# Recognition of YgaV by a Nanobody

The target is YgaV, a putative helix-turn-helix transcriptional regulator from Ferrimicrobium. The site is largely helical and brings together two separate stretches of its chain.

Target sequence: MENLEELRKEYELLVSVMCKALNEPKRLLILTLLGERPHTVSDLVEEIGSPQANISQHLAILRDRGLVKATREGTSVTYSLSHQQILTVIATLREVMHDEVGHKQRLFATYVDPTPDTEAS

The binder is a 122-residue nanobody with three binding loops, CDR1, CDR2 and CDR3.

Starting sequence: QVQLQESGGGLVQPGGSLRLSCAASGFNSGILSMSWVRQAPGEGREWVSSINLWLGRQYYDDSVKGRFTIARDNVKNTLYLLMDSLKSDDTAVYYCTTRFVSQPPDEPPGVWGQGTQVTVSS

Predicted starting complex, target first:
């Protein structure tokens, strides 16, 4: 990657494939559950408490982007992660988020109460 | 650099109770789950119970459901296994293990403690 134009093209692909897949809480939950062990659609419906059509739609999105794979075992289909490293990405994002949320909570607590009796002011 | 140290094993009569502890040092956000695994003399290692730190869920092998409870103290970074209604079949060395988010689910645990002996005999 010798120039900025090639890097920009790579980031367009990264966004369309990976970032958009991660921009949904239910898909993050699905990835987390699949990181623990393979699941059927019924397993995921039970775990997440969402309708089967909704879970299937999210699985299709993840599968189309290469983040999960479906394996046929007799009459059932079991989903698993294609790339275990996606959980490392999620772990890092959670770590950054927790640091930022903790920072904002301390700042907001100090700023919101500039005097002991702010309602009297 | 996660390090695990088990304690709380011992000799107990059938129907008795024990509490195993696993002290963890070097804990980090990359740990997905912690588990108890046991090994009886002359046998392979057997998964007993796990706690998923991300989901906050506990899982048990069918042979221990209703008798064992896995719990974690996040402040002390200590994993517990509360064992009730102990049977002779529960006699084993009990290991505390971790699984990192980078590990596939069928891969052996990445970090193991030294183990603590539990003996159930009349």
């Amino acid at each position: 990657m010798e120039n900025l134009e090639e890097l920009r093209k790579e980031y367009e692909l990264l966004v369309s494939v990976m970032c958009k897949a991660l921009n949904e809480p239910k898909r993050l939950l699905i990835l987390t559950l699949l990181g623990e062990r393979p699941h059927t659609v019924s397993d995921l419906v039970e775990e997440i408490g969402s309708p089967q059509a909704n879970i299937s739609q999210h699985l299709a999105i993840l599968r189309d982007r290469g983040l999960v794979k479906a394996t046929r075992e007799g009459t059932s289909v079991t989903y698993s992660l294609s790339h275990q490293q996606i959980l490392t990405v999620i772990a890092t994002l959670r770590e950054v988020m927790h640091d930022e949320v903790g920072h904002k909570q301390r700042l907001f607590a100090t700023y919101v109460d500039p005097t002991p009796d702010t309602e009297a002011s | 650099q996660v390090q695990l140290q088990e304690s709380g094993g011992g000799l107990v009569q059938p129907g008795g109770s024990l509490r195993l502890s696993c002290a963890a040092s070097g804990f980090n956000s990359g740990i997905l789950s912690m588990s108890w695994v046991r090994q009886a003399p002359g046998e392979g290692r057997e998964w007993v119970s796990s706690i998923n730190l991300w989901l906050g869920r506990q899982y048990y092998d069918d042979s221990v459901k209703g008798r064992f409870t896995i719990a974690r103290d996040n402040v002390k970074n200590t994993l517990y296994l509360l064992m009730d209604s102990l049977k002779s079949d529960d006699t084993a060395v009990y290991y505390c293990t971790t699984r990192f988010v980078s590990q596939p689910p069928d891969e052996p645990p990445g970090v193991w403690g030294q183990g603590t002996q539990v003996t159930v005999s009349s």

Residues are numbered sequentially along each chain, without an antibody numbering scheme. All structures and binding outcomes here are computer predictions, and none has been measured. Each round modifies the working design, meaning the best variant so far, and is compared with it.

## Round 1: S102G

S102G is predicted to reduce affinity for the target. Ser102 in CDR3 only grazes target Gln84 and Thr88, yet the glycine variant cannot be placed reliably. Such light contacts explain little, though glycine may make the loop too flexible. Serine stays.

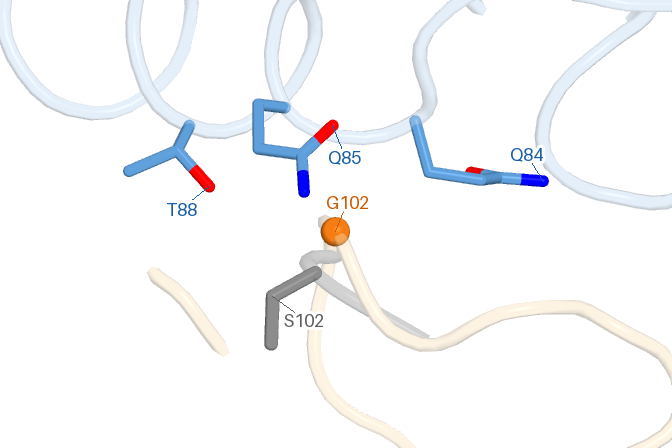
S102G beside target Gln84, Gln85 and Thr88, with the old residue in gray, the new in orange and the target's residues in blue. Dashes in these pictures mark polar contacts in a single prediction; the text counts only contacts that most of the models share.

## Round 2: R57G

With R57G introduced, predicted affinity falls. Arg57 in CDR2 forms a salt bridge with target Glu47, whereas the variant has no dependable bound structure. Loss of the charge pair is a likely cause, and the replacement is dropped.

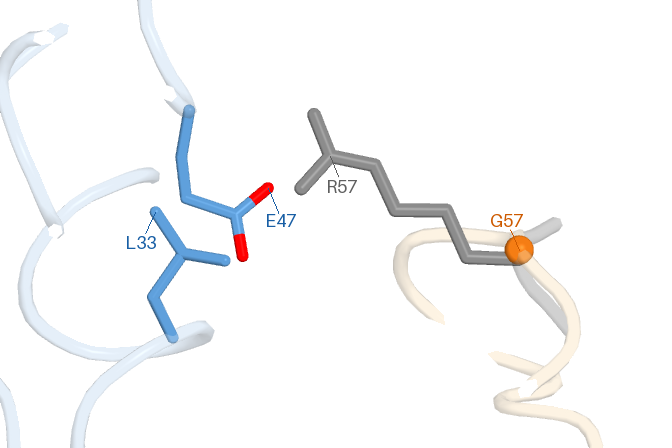
R57G laid onto the earlier pose, near target Leu33 and Glu47.

## Round 3: N52K and P104T

For binding to the target, N52K with P104T is predicted to be detrimental. Asn52 in CDR2 hydrogen-bonds to target Glu36, and Pro104 in CDR3 brushes target Gln84. The variant's contacts are uncertain. Lysine may be too long despite its complementary charge, or losing proline may loosen the loop. Neither replacement is kept.

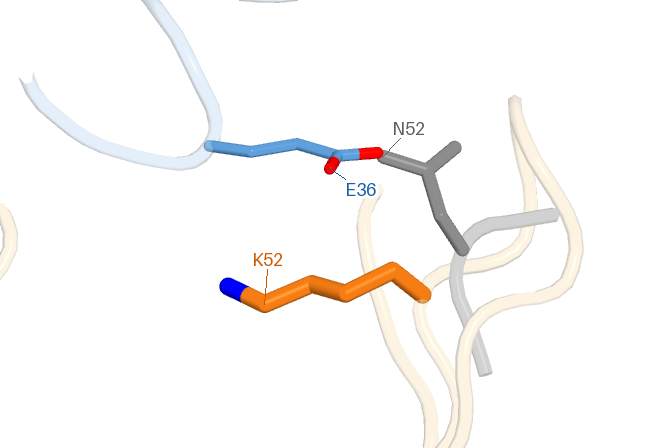
N52K beside target Glu36.

## Round 4: F100Y and S102D

The binder with F100Y and S102D is expected to bind less avidly than the working design. In CDR3, Phe100 has no consistent target contact, and Ser102 lies just within reach of target Gln84 and Thr88. No trustworthy complex emerges for the variant, so the contacts leave the decline unexplained. Both replacements are set aside.

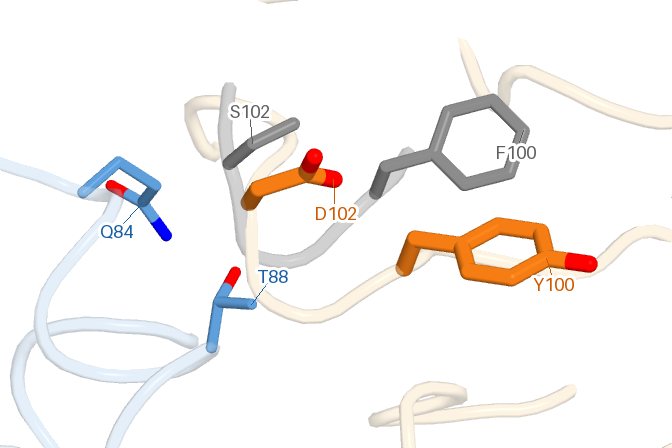
F100Y and S102D, shown with target Gln84 and Thr88.

## Round 5: L55Q

Under L55Q, the modelled interface becomes weaker. Leu55 in CDR2 rests against target Thr32 and Leu33. The variant's placement is unresolved, but a polar amide probably suits this patch less well than a hydrocarbon side chain. Leucine remains.

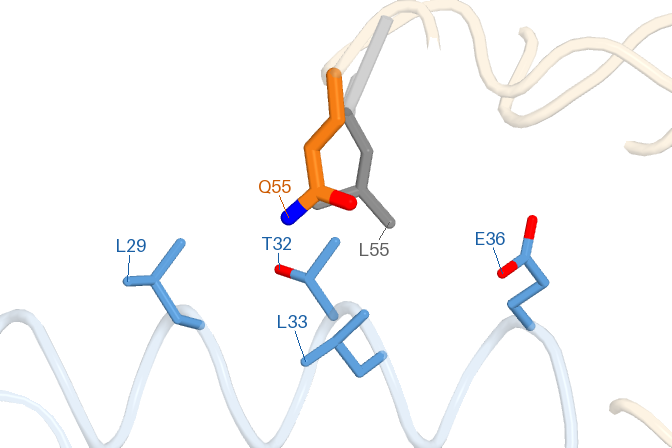
L55Q laid onto the earlier pose, among target Leu29, Thr32, Leu33 and Glu36.

## Round 6: S29D

S29D, compared with the working design, is predicted to leave affinity about the same. Ser29 in CDR1 skims target Ala91 and Glu95. Aspartate hydrogen-bonds to target His98 and lies against Glu95, bringing two negative charges together, while binder Trp54 loses contact with target Leu87. The gains and costs plausibly cancel, and the replacement is not adopted.

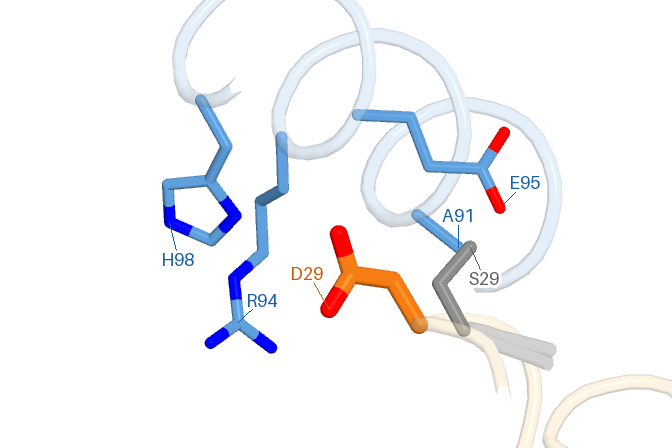
S29D beside target Ala91, Arg94, Glu95 and His98.

## Round 7: N52Y

With N52Y introduced, computed affinity falls. The hydrogen bond from binder Asn52 to target Glu36 is again at stake, now in isolation. The variant has no well-defined binding position, perhaps because an aromatic ring cannot fit where the small amide sits. Asparagine stays.

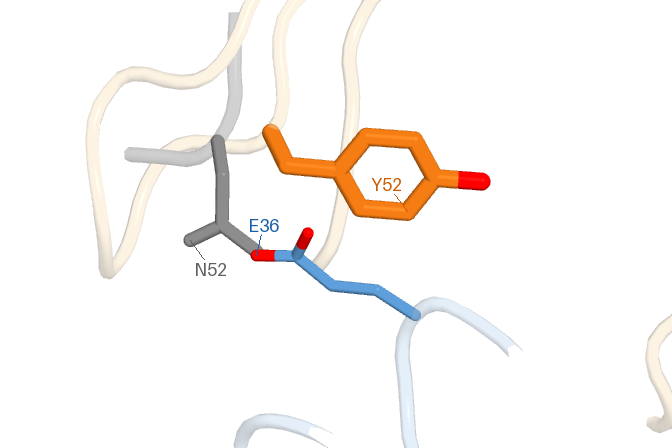
N52Y beside target Glu36.

## Round 8: W54Q

For predicted binding, W54Q is detrimental. Trp54 in CDR2 spans target Thr32, Leu87, Ile90, Ala91 and Arg94, touching both stretches of the site. Glutamine's contacts cannot be assigned with confidence, but it presumably lacks the broad nonpolar face needed to cover them. Tryptophan is retained.

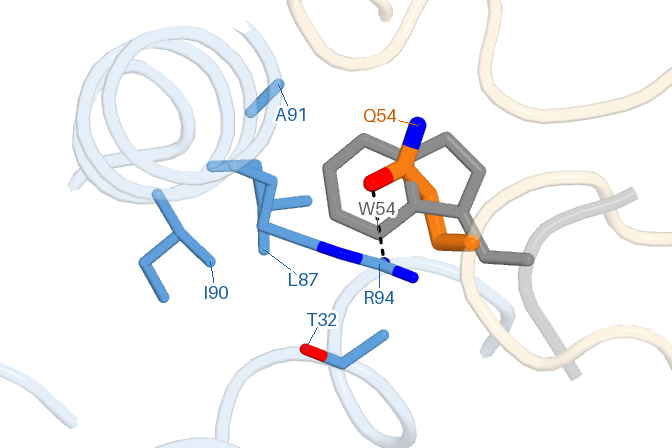
W54Q among target Thr32, Leu87, Ile90, Ala91 and Arg94.

## Round 9: S29A and R99L

The binder with S29A and R99L is expected to bind less avidly than the working design. Binder Ser29 scarcely meets target Ala91 and Glu95, whereas Arg99 in CDR3 hydrogen-bonds to the backbone of target Gly35 and Glu36. A leucine side chain cannot make those bonds. That may explain the decline, but the variant's geometry is uncertain and neither replacement is tested alone. Both are dropped.

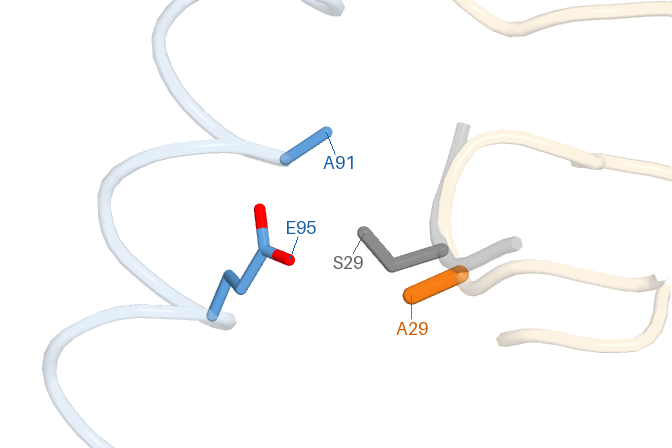
S29A laid onto the earlier pose, near target Ala91 and Glu95.

## Round 10: P105A

Under P105A, the interface is predicted to weaken. Pro105 in CDR3 sits against target Glu36 and Arg37, and the alanine variant yields no reliable arrangement. The proline ring may supply both contact surface and backbone restraint, and it stays in the working design.

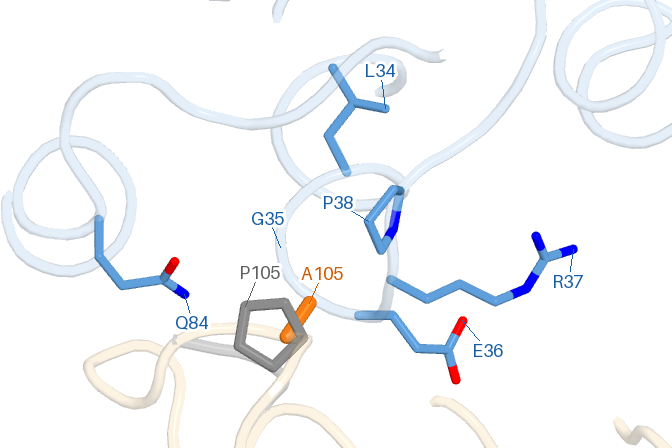
P105A near target Gly35, Glu36, Arg37 and Pro38.

## Round 11: S102L and P105L

S102L with P105L is predicted to reduce affinity. The pair replaces binder Ser102, on the fringe of target Gln84 and Thr88, and the proline that meets target Glu36 and Arg37. Where the leucines would lie is unclear. Loss of proline could account for the result, as in the previous round, although bulk at binder position 102 may contribute. Neither is kept.

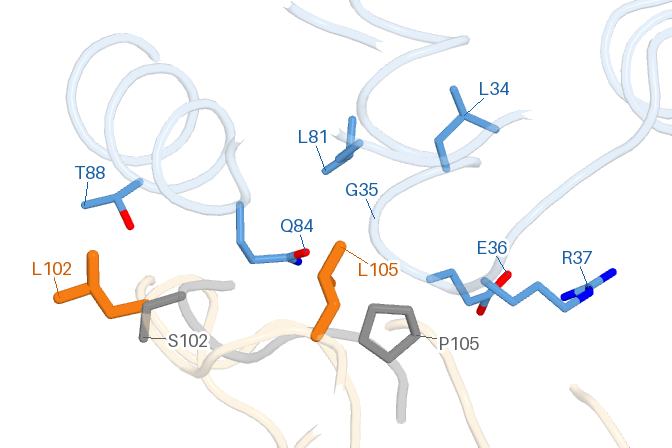
S102L and P105L laid onto the earlier pose, near target Glu36, Arg37, Gln84 and Thr88.

## Round 12: S29L and R57K

With S29L and R57K introduced, predicted affinity rises. Where serine made only glancing contact, binder Leu29 lies along target Arg94, Glu95 and His98, with a backbone hydrogen bond to Glu95. Binder Lys57 keeps the salt bridge to target Glu47 and also packs against it.

Charged side chains have hydrocarbon stems, and leucine may exploit these without the repulsion that aspartate brings. The two replacements cannot be credited separately, and both enter the working design.

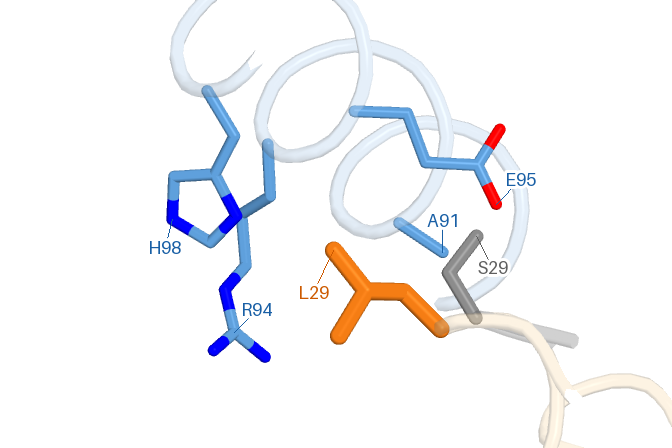
S29L beside target Ala91, Arg94, Glu95 and His98.

## Round 13: L29P and W54L

For binding to the target, L29P with W54L is predicted to be highly detrimental. Binder Leu29 and Trp54 together cover the target helix from Leu87 to His98, and without them no convincing complex is obtained. Proline may distort CDR1, while leucine probably fills only part of the tryptophan's space. The share of each is unknown, and both are discarded.

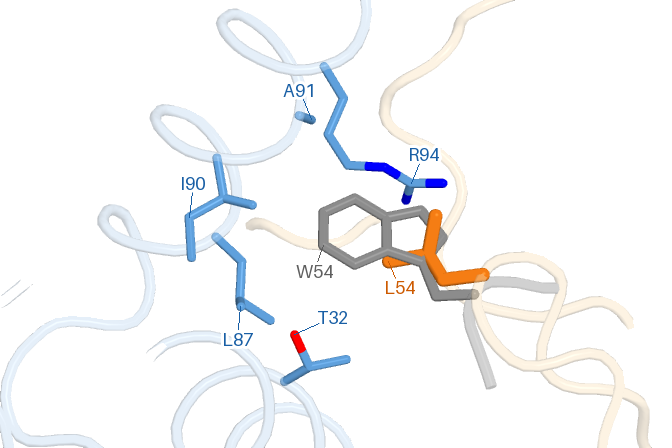
W54L laid onto the earlier pose, among target Thr32, Leu87, Ile90, Ala91 and Arg94.

## Round 14: G30H

The binder with G30H is expected to bind more avidly than the working design. Gly30 in CDR1 hardly reaches target Ala91 and Glu95. Histidine settles against target Ala91 and Thr92 and hydrogen-bonds to Glu95. A ring bearing a hydrogen-bond donor seems well suited to small residues bordered by a carboxylate, apparently outweighing the lost contact between binder Trp54 and target Leu87. The replacement is carried forward.

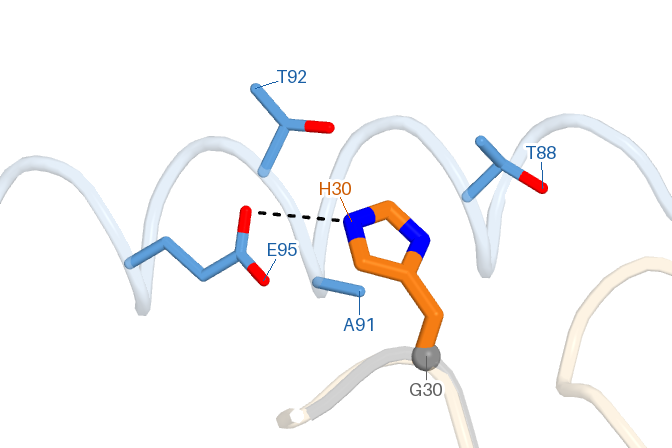
G30H beside target Thr88, Ala91, Thr92 and Glu95.

## Round 15: L32F

Under L32F, the modelled interface becomes stronger. Binder Leu32 in CDR1 makes marginal contact with target Gly35 and Glu36. Phenylalanine presses against both and extends to target Thr32 and Leu87, while binder Leu55 gains contact with target Glu36. The larger, flat ring probably fills space over the target's glycine, which has no side chain to obstruct it. L32F joins the working design.

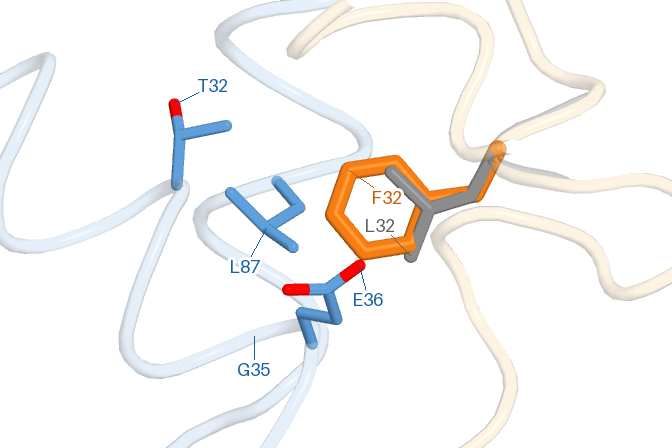
L32F among target Thr32, Gly35, Glu36 and Leu87.

## Round 16: L29H and N52S

L29H with N52S, compared with the working design, is predicted to reduce affinity sharply. Binder His29 meets target Arg94, Glu95 and His98, as leucine does. Binder Ser52, however, gives up asparagine's hydrogen bond and packing with target Glu36, and binder Phe32 loses contact with target Leu87. This suggests that serine is too short, though a cost from histidine cannot be excluded. Neither replacement is kept.

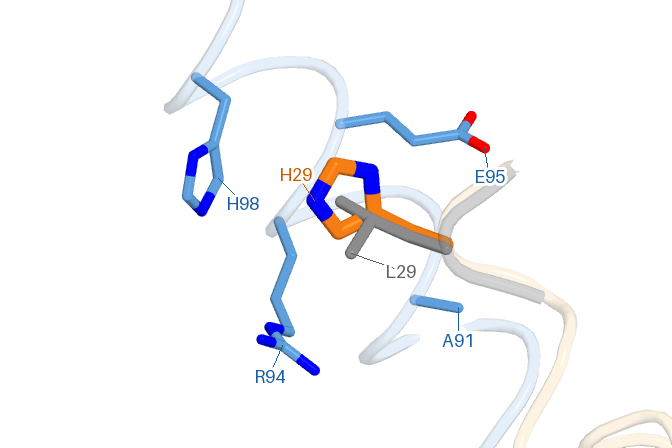
L29H beside target Ala91, Arg94, Glu95 and His98.

## The design with S29L, G30H, L32F and R57K

The best design of the series carries these four replacements. Its predicted binding is far better than that of the starting design, and its interface is modelled with confidence.

Final sequence: QVQLQESGGGLVQPGGSLRLSCAASGFNLHIFSMSWVRQAPGEGREWVSSINLWLGKQYYDDSVKGRFTIARDNVKNTLYLLMDSLKSDDTAVYYCTTRFVSQPPDEPPGVWGQGTQVTVSS

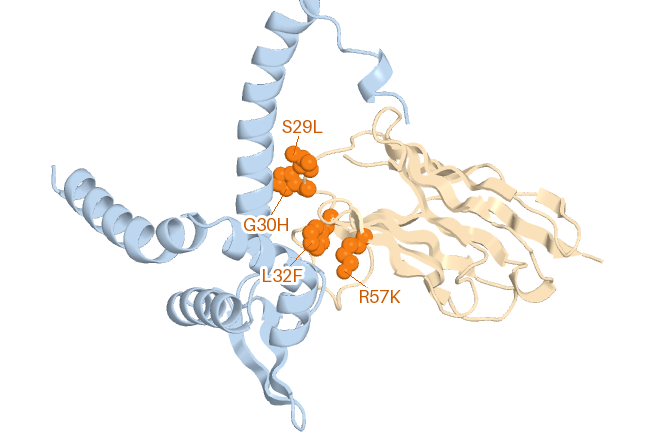
The whole final complex, with the target pale blue, the binder pale orange and the side chains of S29L, G30H, L32F and R57K as orange spheres.

## What YgaV asks of a binder

The predictions favor substantial side chains in CDR1. Histidine at position 30 covers target Ala91 and hydrogen-bonds to Glu95, and phenylalanine at 32 reaches from target Gly35 to Leu87. Each is supported by a single replacement. Leucine at 29 lies along target Arg94, Glu95 and His98, but its predicted benefit is seen only together with R57K.

In CDR2, they favor a broad aromatic residue at 54, a nonpolar one at 55 and a positive charge at 57, opposite target Glu47. Position 52 appears to need asparagine's size and hydrogen bond to target Glu36, a residue also engaged by the untested binder Tyr59.

In CDR3, they favor keeping Ser102, despite its faint contacts, and Pro105, which rests on target Glu36. Binder Val101 and Gln103, also untested, make backbone hydrogen bonds to target Gln84.

The predictions argue against a bulky residue at binder position 52, glutamine at 54 or 55, glycine at 57 or 102, and loss of proline at 105. Overall, they favor fuller contact through CDR1, with the chemistry of CDR2 and the sequence of CDR3 preserved.